# Designing a minibinder against a bacterial acetyltransferase

The target is a bacterial acetyltransferase, or possibly one domain of it, and the binder is a helical miniprotein of 64 residues.

Target sequence: MYEFNHSHPSEVEKRESLIKEMFATVGENAWVEPPVYFSYGSNIHIGRNFYANFNLTIVDDYTVTIGDNVLIAPNVTLSVTGHPVHHELRKNGEMYSFPITIGNNVWIGSHVVINPGVTIGDNSVIGAGSVVIKDIPPNVVLLAFLAGLFAK

Starting binder: MDVFEKLEKEFLEKVEKGEFENIEDVFKFINSFREKNPSMKWGKQSFNILDKGMTKYVEYKAKQ

The two are predicted to dock like this:
């Protein structure tokens, strides 16, 4: 992580090698724009053709699984740890960890936060600025038109 | 024409022509372009183009 985040932009082969070392598994044709931040890296599993823009943060105190052909915009957070948003997960206000699963062909917009225990179905687009607190079914396009709804 | 201009042109033209039936077709286009242009460095410039094209695709589908 430190070496990757402080590598020169011209050190393409070094960055490709470090990407394969930073995560538990990563498929072919992965690219990550530095900086990237994670707790361990060893709980992160990534498919083929992964692209993440800068400031990706993954709190991987538990399993994070990402499928094939996932595109992540800048400043996205995936956290398996935090306060539960589901009532059945809450235990006296304690912090705890639940896995995150992202399917295949998913586009995650800028400044999105994925909460613990969330599954994102295949072929989905998550609009910028979303805080995802529950599972997203496959084939969902979450639009960024909410600003228009408040403009009346 | 450089590879980024080609990506942008091809992506936006396909959106305008309605050639993407669903989001999976969008990803198939992106991945095919990547395979055909293996020397292209994916980074901020390519991502900005993809973001523009995805935004237009979403707008196109929202009007259906």

The site spans several target strands, bearing aromatic and aliphatic residues such as Y51, L71, W107 and V125, and neighboring loops rich in asparagine. The binder faced it with its second and third helices and the loop between them. All structures and binding changes here were computed by a model, not measured.

Each variant was built on the running best, initially the starting binder, and compared with it. Substitutions always refer to the binder.

1. The first variant combined F47V and E59V in helix 3. F47 had rested against target Y51, N53, I72, A73 and W107, while E59 only grazed target F145. The pair was predicted to preserve affinity and was not kept. V47 touched target Y51 and L71, V59 had no lasting contact, and the binder shifted, bringing its I23 against target N139 and V141. The new contacts may have offset those lost with the ring.

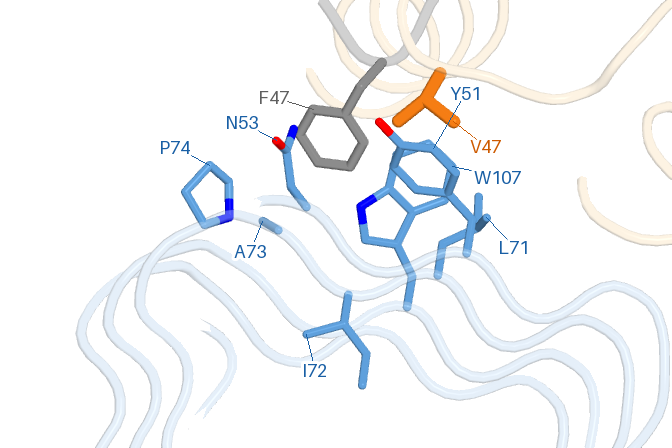
F47V near target Y51, L71 and W107, with the old side chain in gray, the new one in orange and target residues in blue. The close-ups each come from a single predicted structure, whose polar contacts are dashed; the description keeps to bonds found in a majority of the models.

2. Next came I23L in helix 2, where isoleucine lay against target N123 and V125. The predicted hold on the target was neither tighter nor looser, so I23 stayed. Leucine retained both neighbors and added target S124, suggesting that either aliphatic shape could fill this spot.

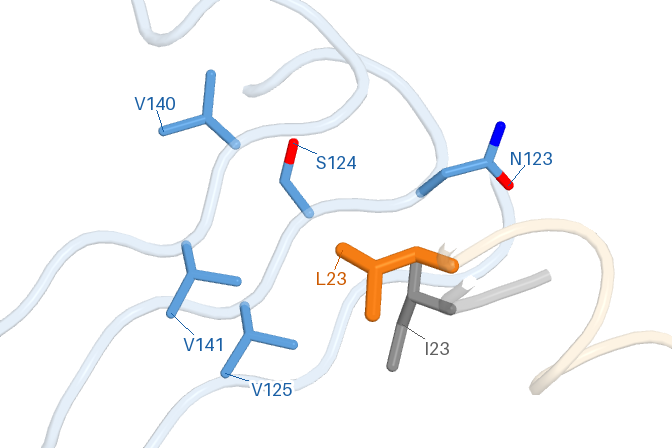
I23L beside target N123, S124 and V125.

3. R34M and M54E were tried together. R34 had brushed target N29 and N49, and M54 had leaned on target W107. When both were introduced, the modelled complex was far weaker, and they were discarded. The binder could no longer be placed reliably. Putting a carboxylate against a hydrophobic ring is a plausible cause, but losing the arginine could also have mattered.

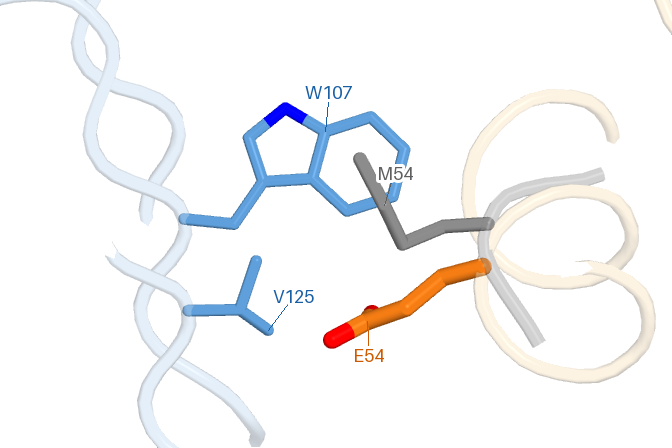
M54E with target W107 and V125.

4. F27E replaced a helix 2 ring nestled among target N69, L71, N105, V106 and W107. This hurt predicted binding badly and was dropped. No dependable binding arrangement emerged, probably because glutamate removed a broad nonpolar surface and put a charge where it would be shielded from water.

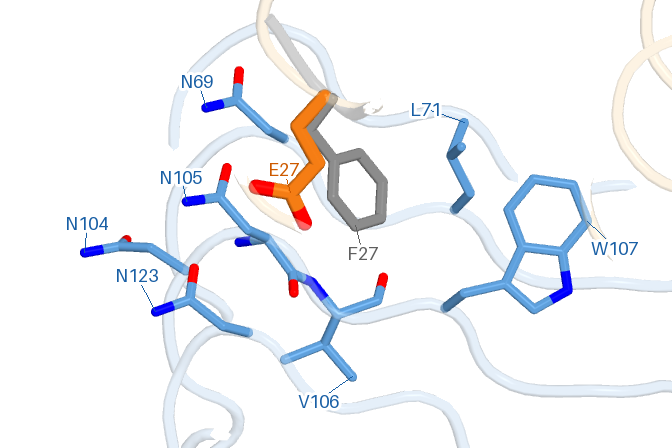
F27E laid onto the earlier design's pose, near target L71, N105 and W107.

5. E24M changed a glutamate that only skimmed target N105 and N123. With methionine in place, predicted binding fell sharply, and E24 was retained. The model found no convincing placement for the binder. Such light contacts do not explain so large a loss, though a polar side chain may suit these asparagines better.

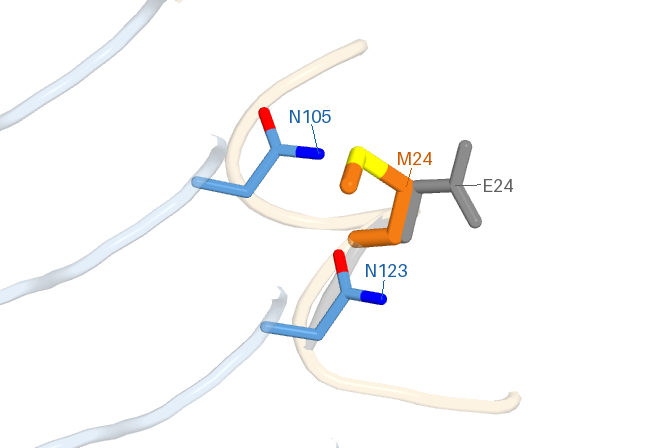
E24M laid onto the earlier design's pose, beside target N105 and N123.

6. A62N altered a residue near the end of helix 3 that had no consistent target contact. The variant was expected to bind about the same and was set aside. N62 just reached target L143, and binder N31 gained a hydrogen bond to target N105, but these additions apparently counted for little.

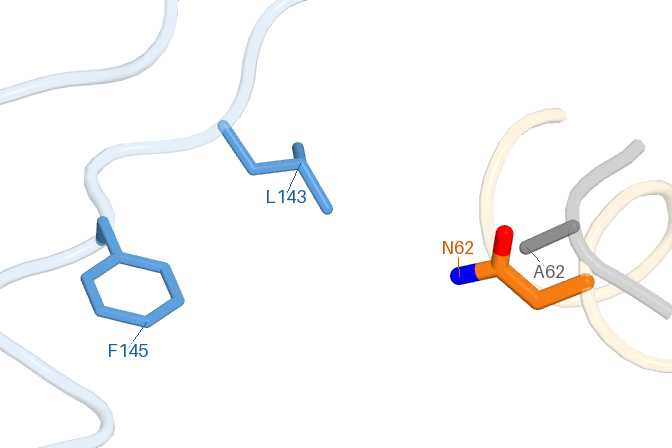
A62N near target L143 and F145.

7. I30V was paired with K44W. I30, in helix 2, had no regular target partner, and K44, early in helix 3, lightly touched target E33 and Y51. The variant came out as affinity-preserving in the prediction and was not adopted. V30 remained off the interface, while W44 settled against target E33 and F54. Binder F47 lost target I72, so gains and losses may have balanced.

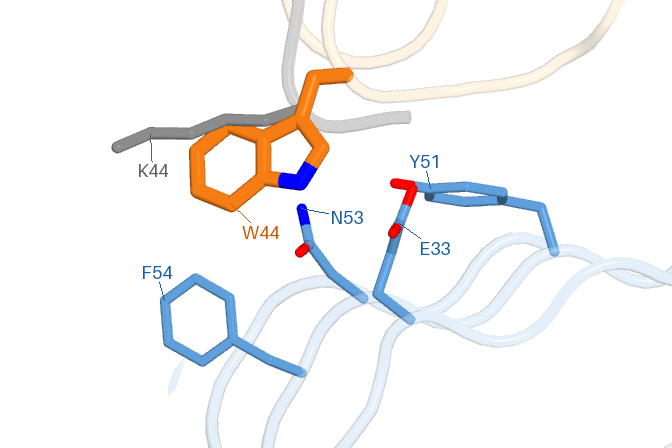
K44W among target E33, Y51, N53 and F54.

8. K44Q changed the same lysine, with its glancing contacts to target E33 and Y51. The modelled hold became much tighter, making this the running best. Q44 lay against target E33 and hydrogen-bonded to target N53, while binder R34 settled onto target N49. Glutamine's amide probably had the reach and geometry for a polar pairing that neither lysine nor tryptophan had made.

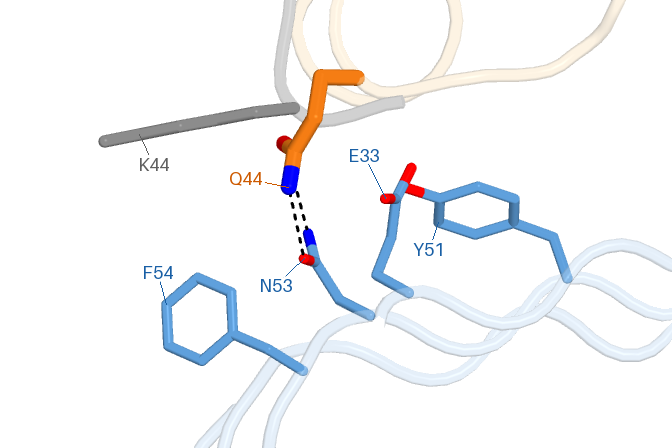
K44Q with target E33, Y51, N53 and F54.

9. I23V and D51E came together. I23 had contacted target N123 and V125, and D51, in helix 3, had contacted target W107. The predicted complex was tighter, and both substitutions joined the running best. V23 added target S124, and E51 remained against W107. A smaller valine might sit more snugly, or a longer glutamate might favor the helix, but neither was tested alone.

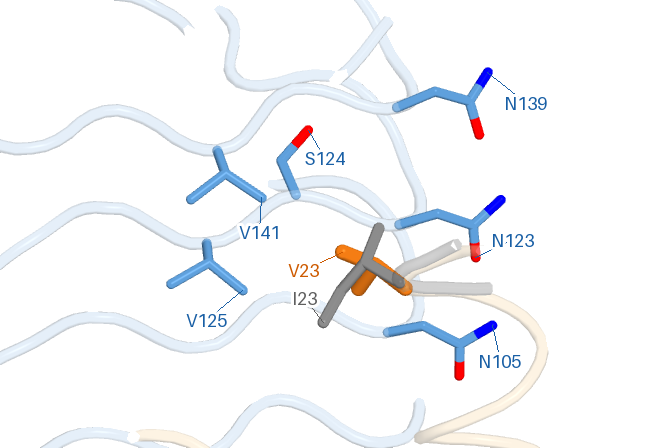
I23V near target N123, S124 and V125.

10. F27L put leucine in place of the ring that contacted target N69, L71, N105, V106 and W107. It did great harm to computed binding and was rejected. L27 reached only target N105 and N123, losing the nonpolar partners. Hydrophobicity alone seemed insufficient without the size and flat face of a ring.

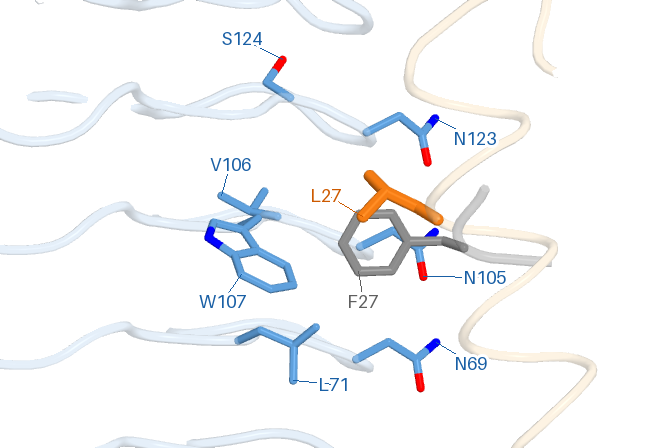
F27L among target L71, N105, W107 and N123.

11. A62Q lengthened the alanine that still made no sustained target contact. With glutamine there, predicted binding stayed level, so the running best was unchanged. Q62 rested on target L143. As with asparagine, reaching this edge of the site appeared to offer little.

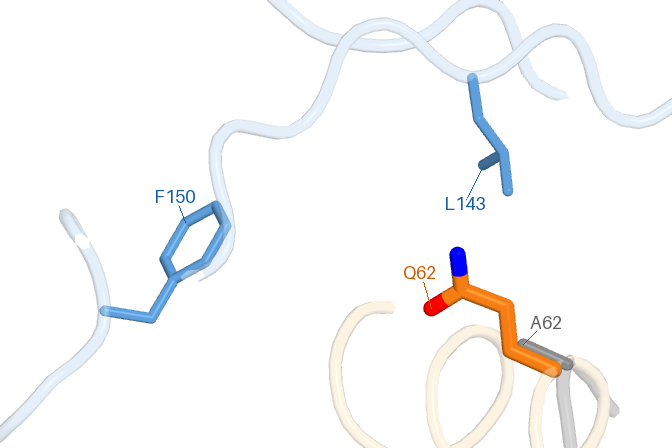
A62Q near target L143 and F150.

12. F27W enlarged the ring lying among target N69, L71, N105, V106 and W107. This variant was expected to bind worse and was not kept. W27 held most of those neighbors and hydrogen-bonded to the backbone of target N105 and N123, but it lost N69, and binder V23 left target V125. The ring probably preserved much of the fit, while its bulk disturbed nearby packing.

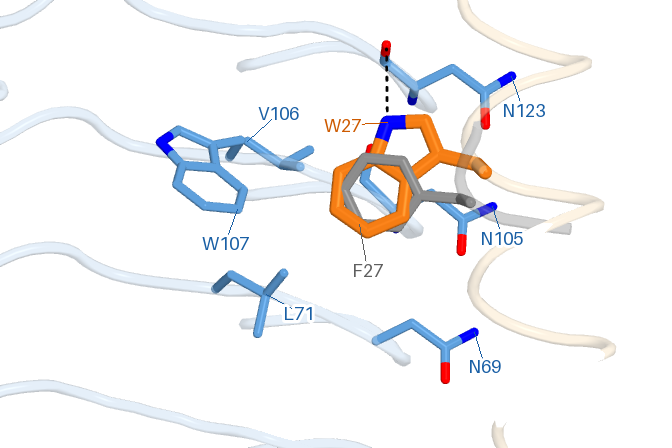
F27W with target L71, N105, W107 and N123.

13. F47Y added a hydroxyl to a ring then touching target Y51, I72, A73 and W107. The model classed it as affinity-preserving, and F47 stayed. Y47 hydrogen-bonded to target W107 but lost I72, and binder L50 moved from target W107 to L71. The new bond may only have paid for the rearrangement and for taking the hydroxyl out of water.

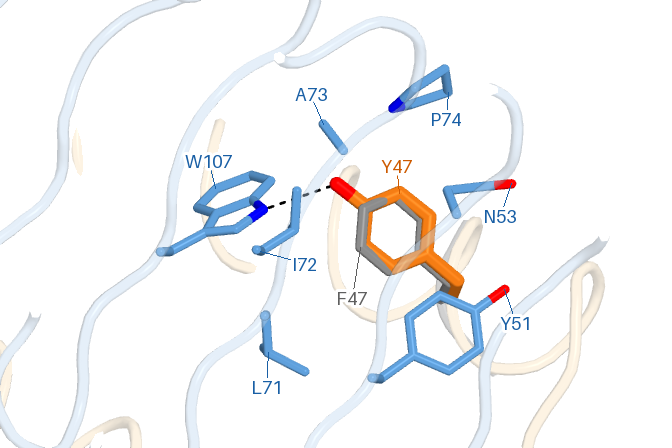
F47Y near target Y51, I72, A73 and W107.

14. E51K reversed the charge of a side chain lying against target W107. The computed hold was essentially unchanged, and E51 was retained. Lysine kept the same contact, suggesting that the carbon portion of the side chain mattered more than its charge.

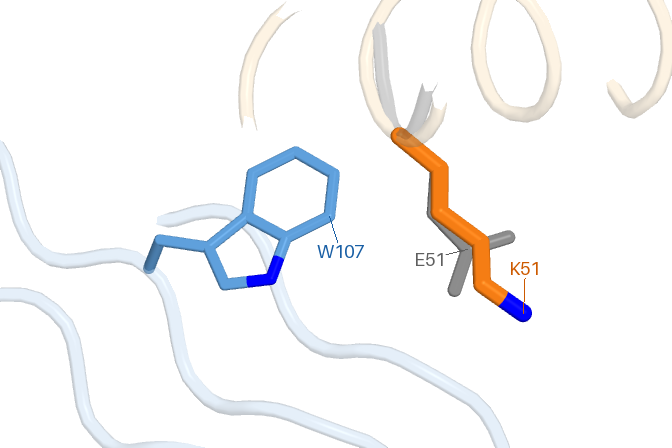
E51K beside target W107.

15. S46K replaced a helix 3 serine with no persistent target contact. With lysine introduced, the predicted complex was tighter, and this became the running best. K46 also stayed clear of the target, but binder W42, in the preceding loop, gained contacts with target N29 and W31 and a hydrogen bond to the N29 backbone. The effect was presumably indirect, perhaps through steadying the helix or positioning the loop.

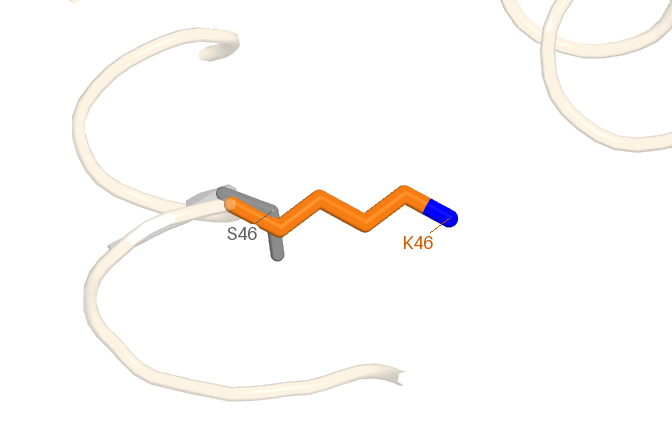
S46K, with no target residue close enough to be drawn.

16. F27I placed a branched side chain where phenylalanine met target N69, L71, N105, V106 and W107. It severely hurt modelled binding and was discarded. I27 touched only target N69 and N105, while binder W42 lost target N29 and binder F47 lost target W107. Like leucine, isoleucine seemed unable to fill the ring's space.

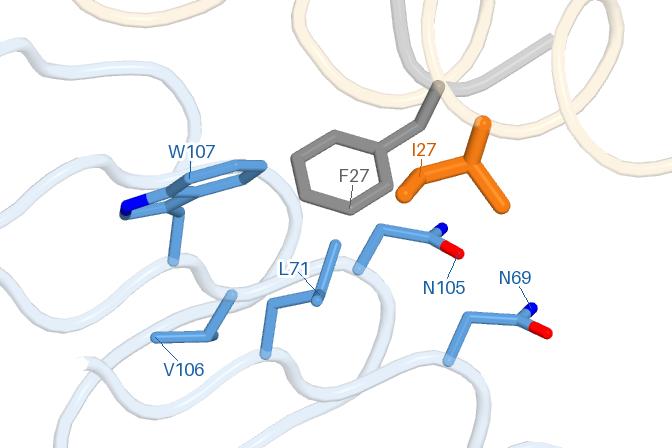
F27I among target N69, L71, N105 and W107.

17. E24L was combined with L50Y. By then E24 lay against target N123, and L50, in helix 3, against target W107. With both in place, predicted binding fell steeply, and neither was kept. L24 only brushed target N105 and N123, and Y50 spread over target Y51, L71 and W107. The binder shifted, its R34 losing target N49 and its W42 losing target N29. Tyrosine may have crowded the interface, but the earlier E24M result makes E24L a suspect too.

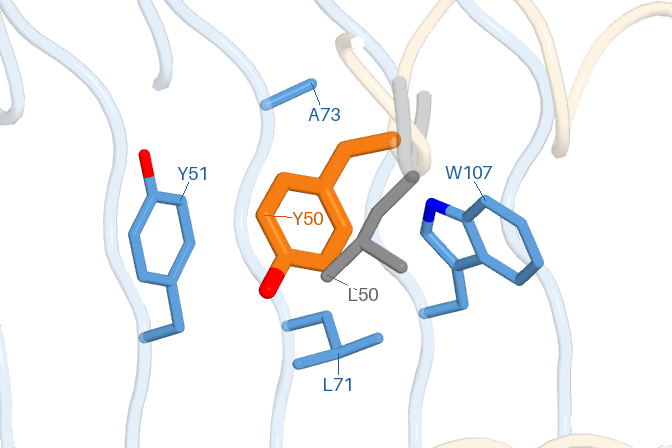
L50Y near target Y51, L71 and W107, with the old binder laid onto the new pose.

The best design overall was variant 15, carrying I23V, K44Q, S46K and D51E. It was predicted to bind far better than the starting binder, with a confidently modelled interface.

Final binder: MDVFEKLEKEFLEKVEKGEFENVEDVFKFINSFREKNPSMKWGQQKFNILEKGMTKYVEYKAKQ

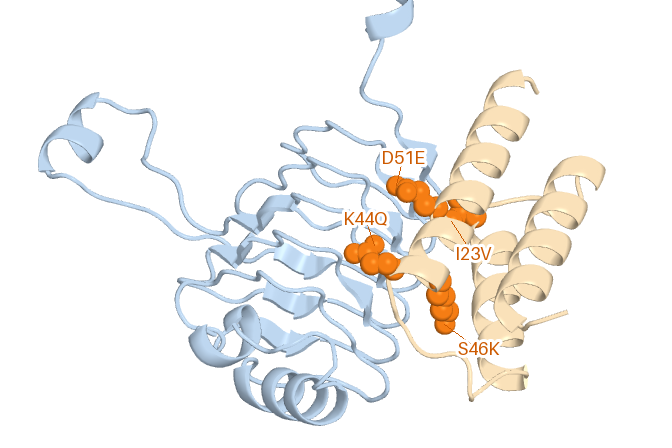
The final complex, with the target in pale blue, the binder in pale orange and side chains that differ from the start as orange spheres.

For this target, the predictions favor a nonpolar center bordered by polar contacts. Binder F27, against target L71, V106 and W107, was the clearest requirement: acidic and aliphatic replacements cost a great deal, and even tryptophan fell short. Binder F47, L50 and M54 also covered target W107, with position 47 tolerating tyrosine and, alongside E59V, valine. A modest aliphatic side chain at binder position 23 suited target V125, and binder V58 covered target V141 and L143.

Around that center, the predictions favor binder Q44 for its hydrogen bond to target N53, and K46, which may help binder W42 meet target N29 and W31. Binder N31 and R34 supplied hydrogen bonds to target N105 and N49. Binder position 51 accepted either charge, and lengthening position 62 brought no clear gain.

The predictions argue against replacing binder F27 or making E24 hydrophobic. They also suggest caution with an acid at binder position 54 or a bulky ring at 50, although each was tested only alongside another substitution.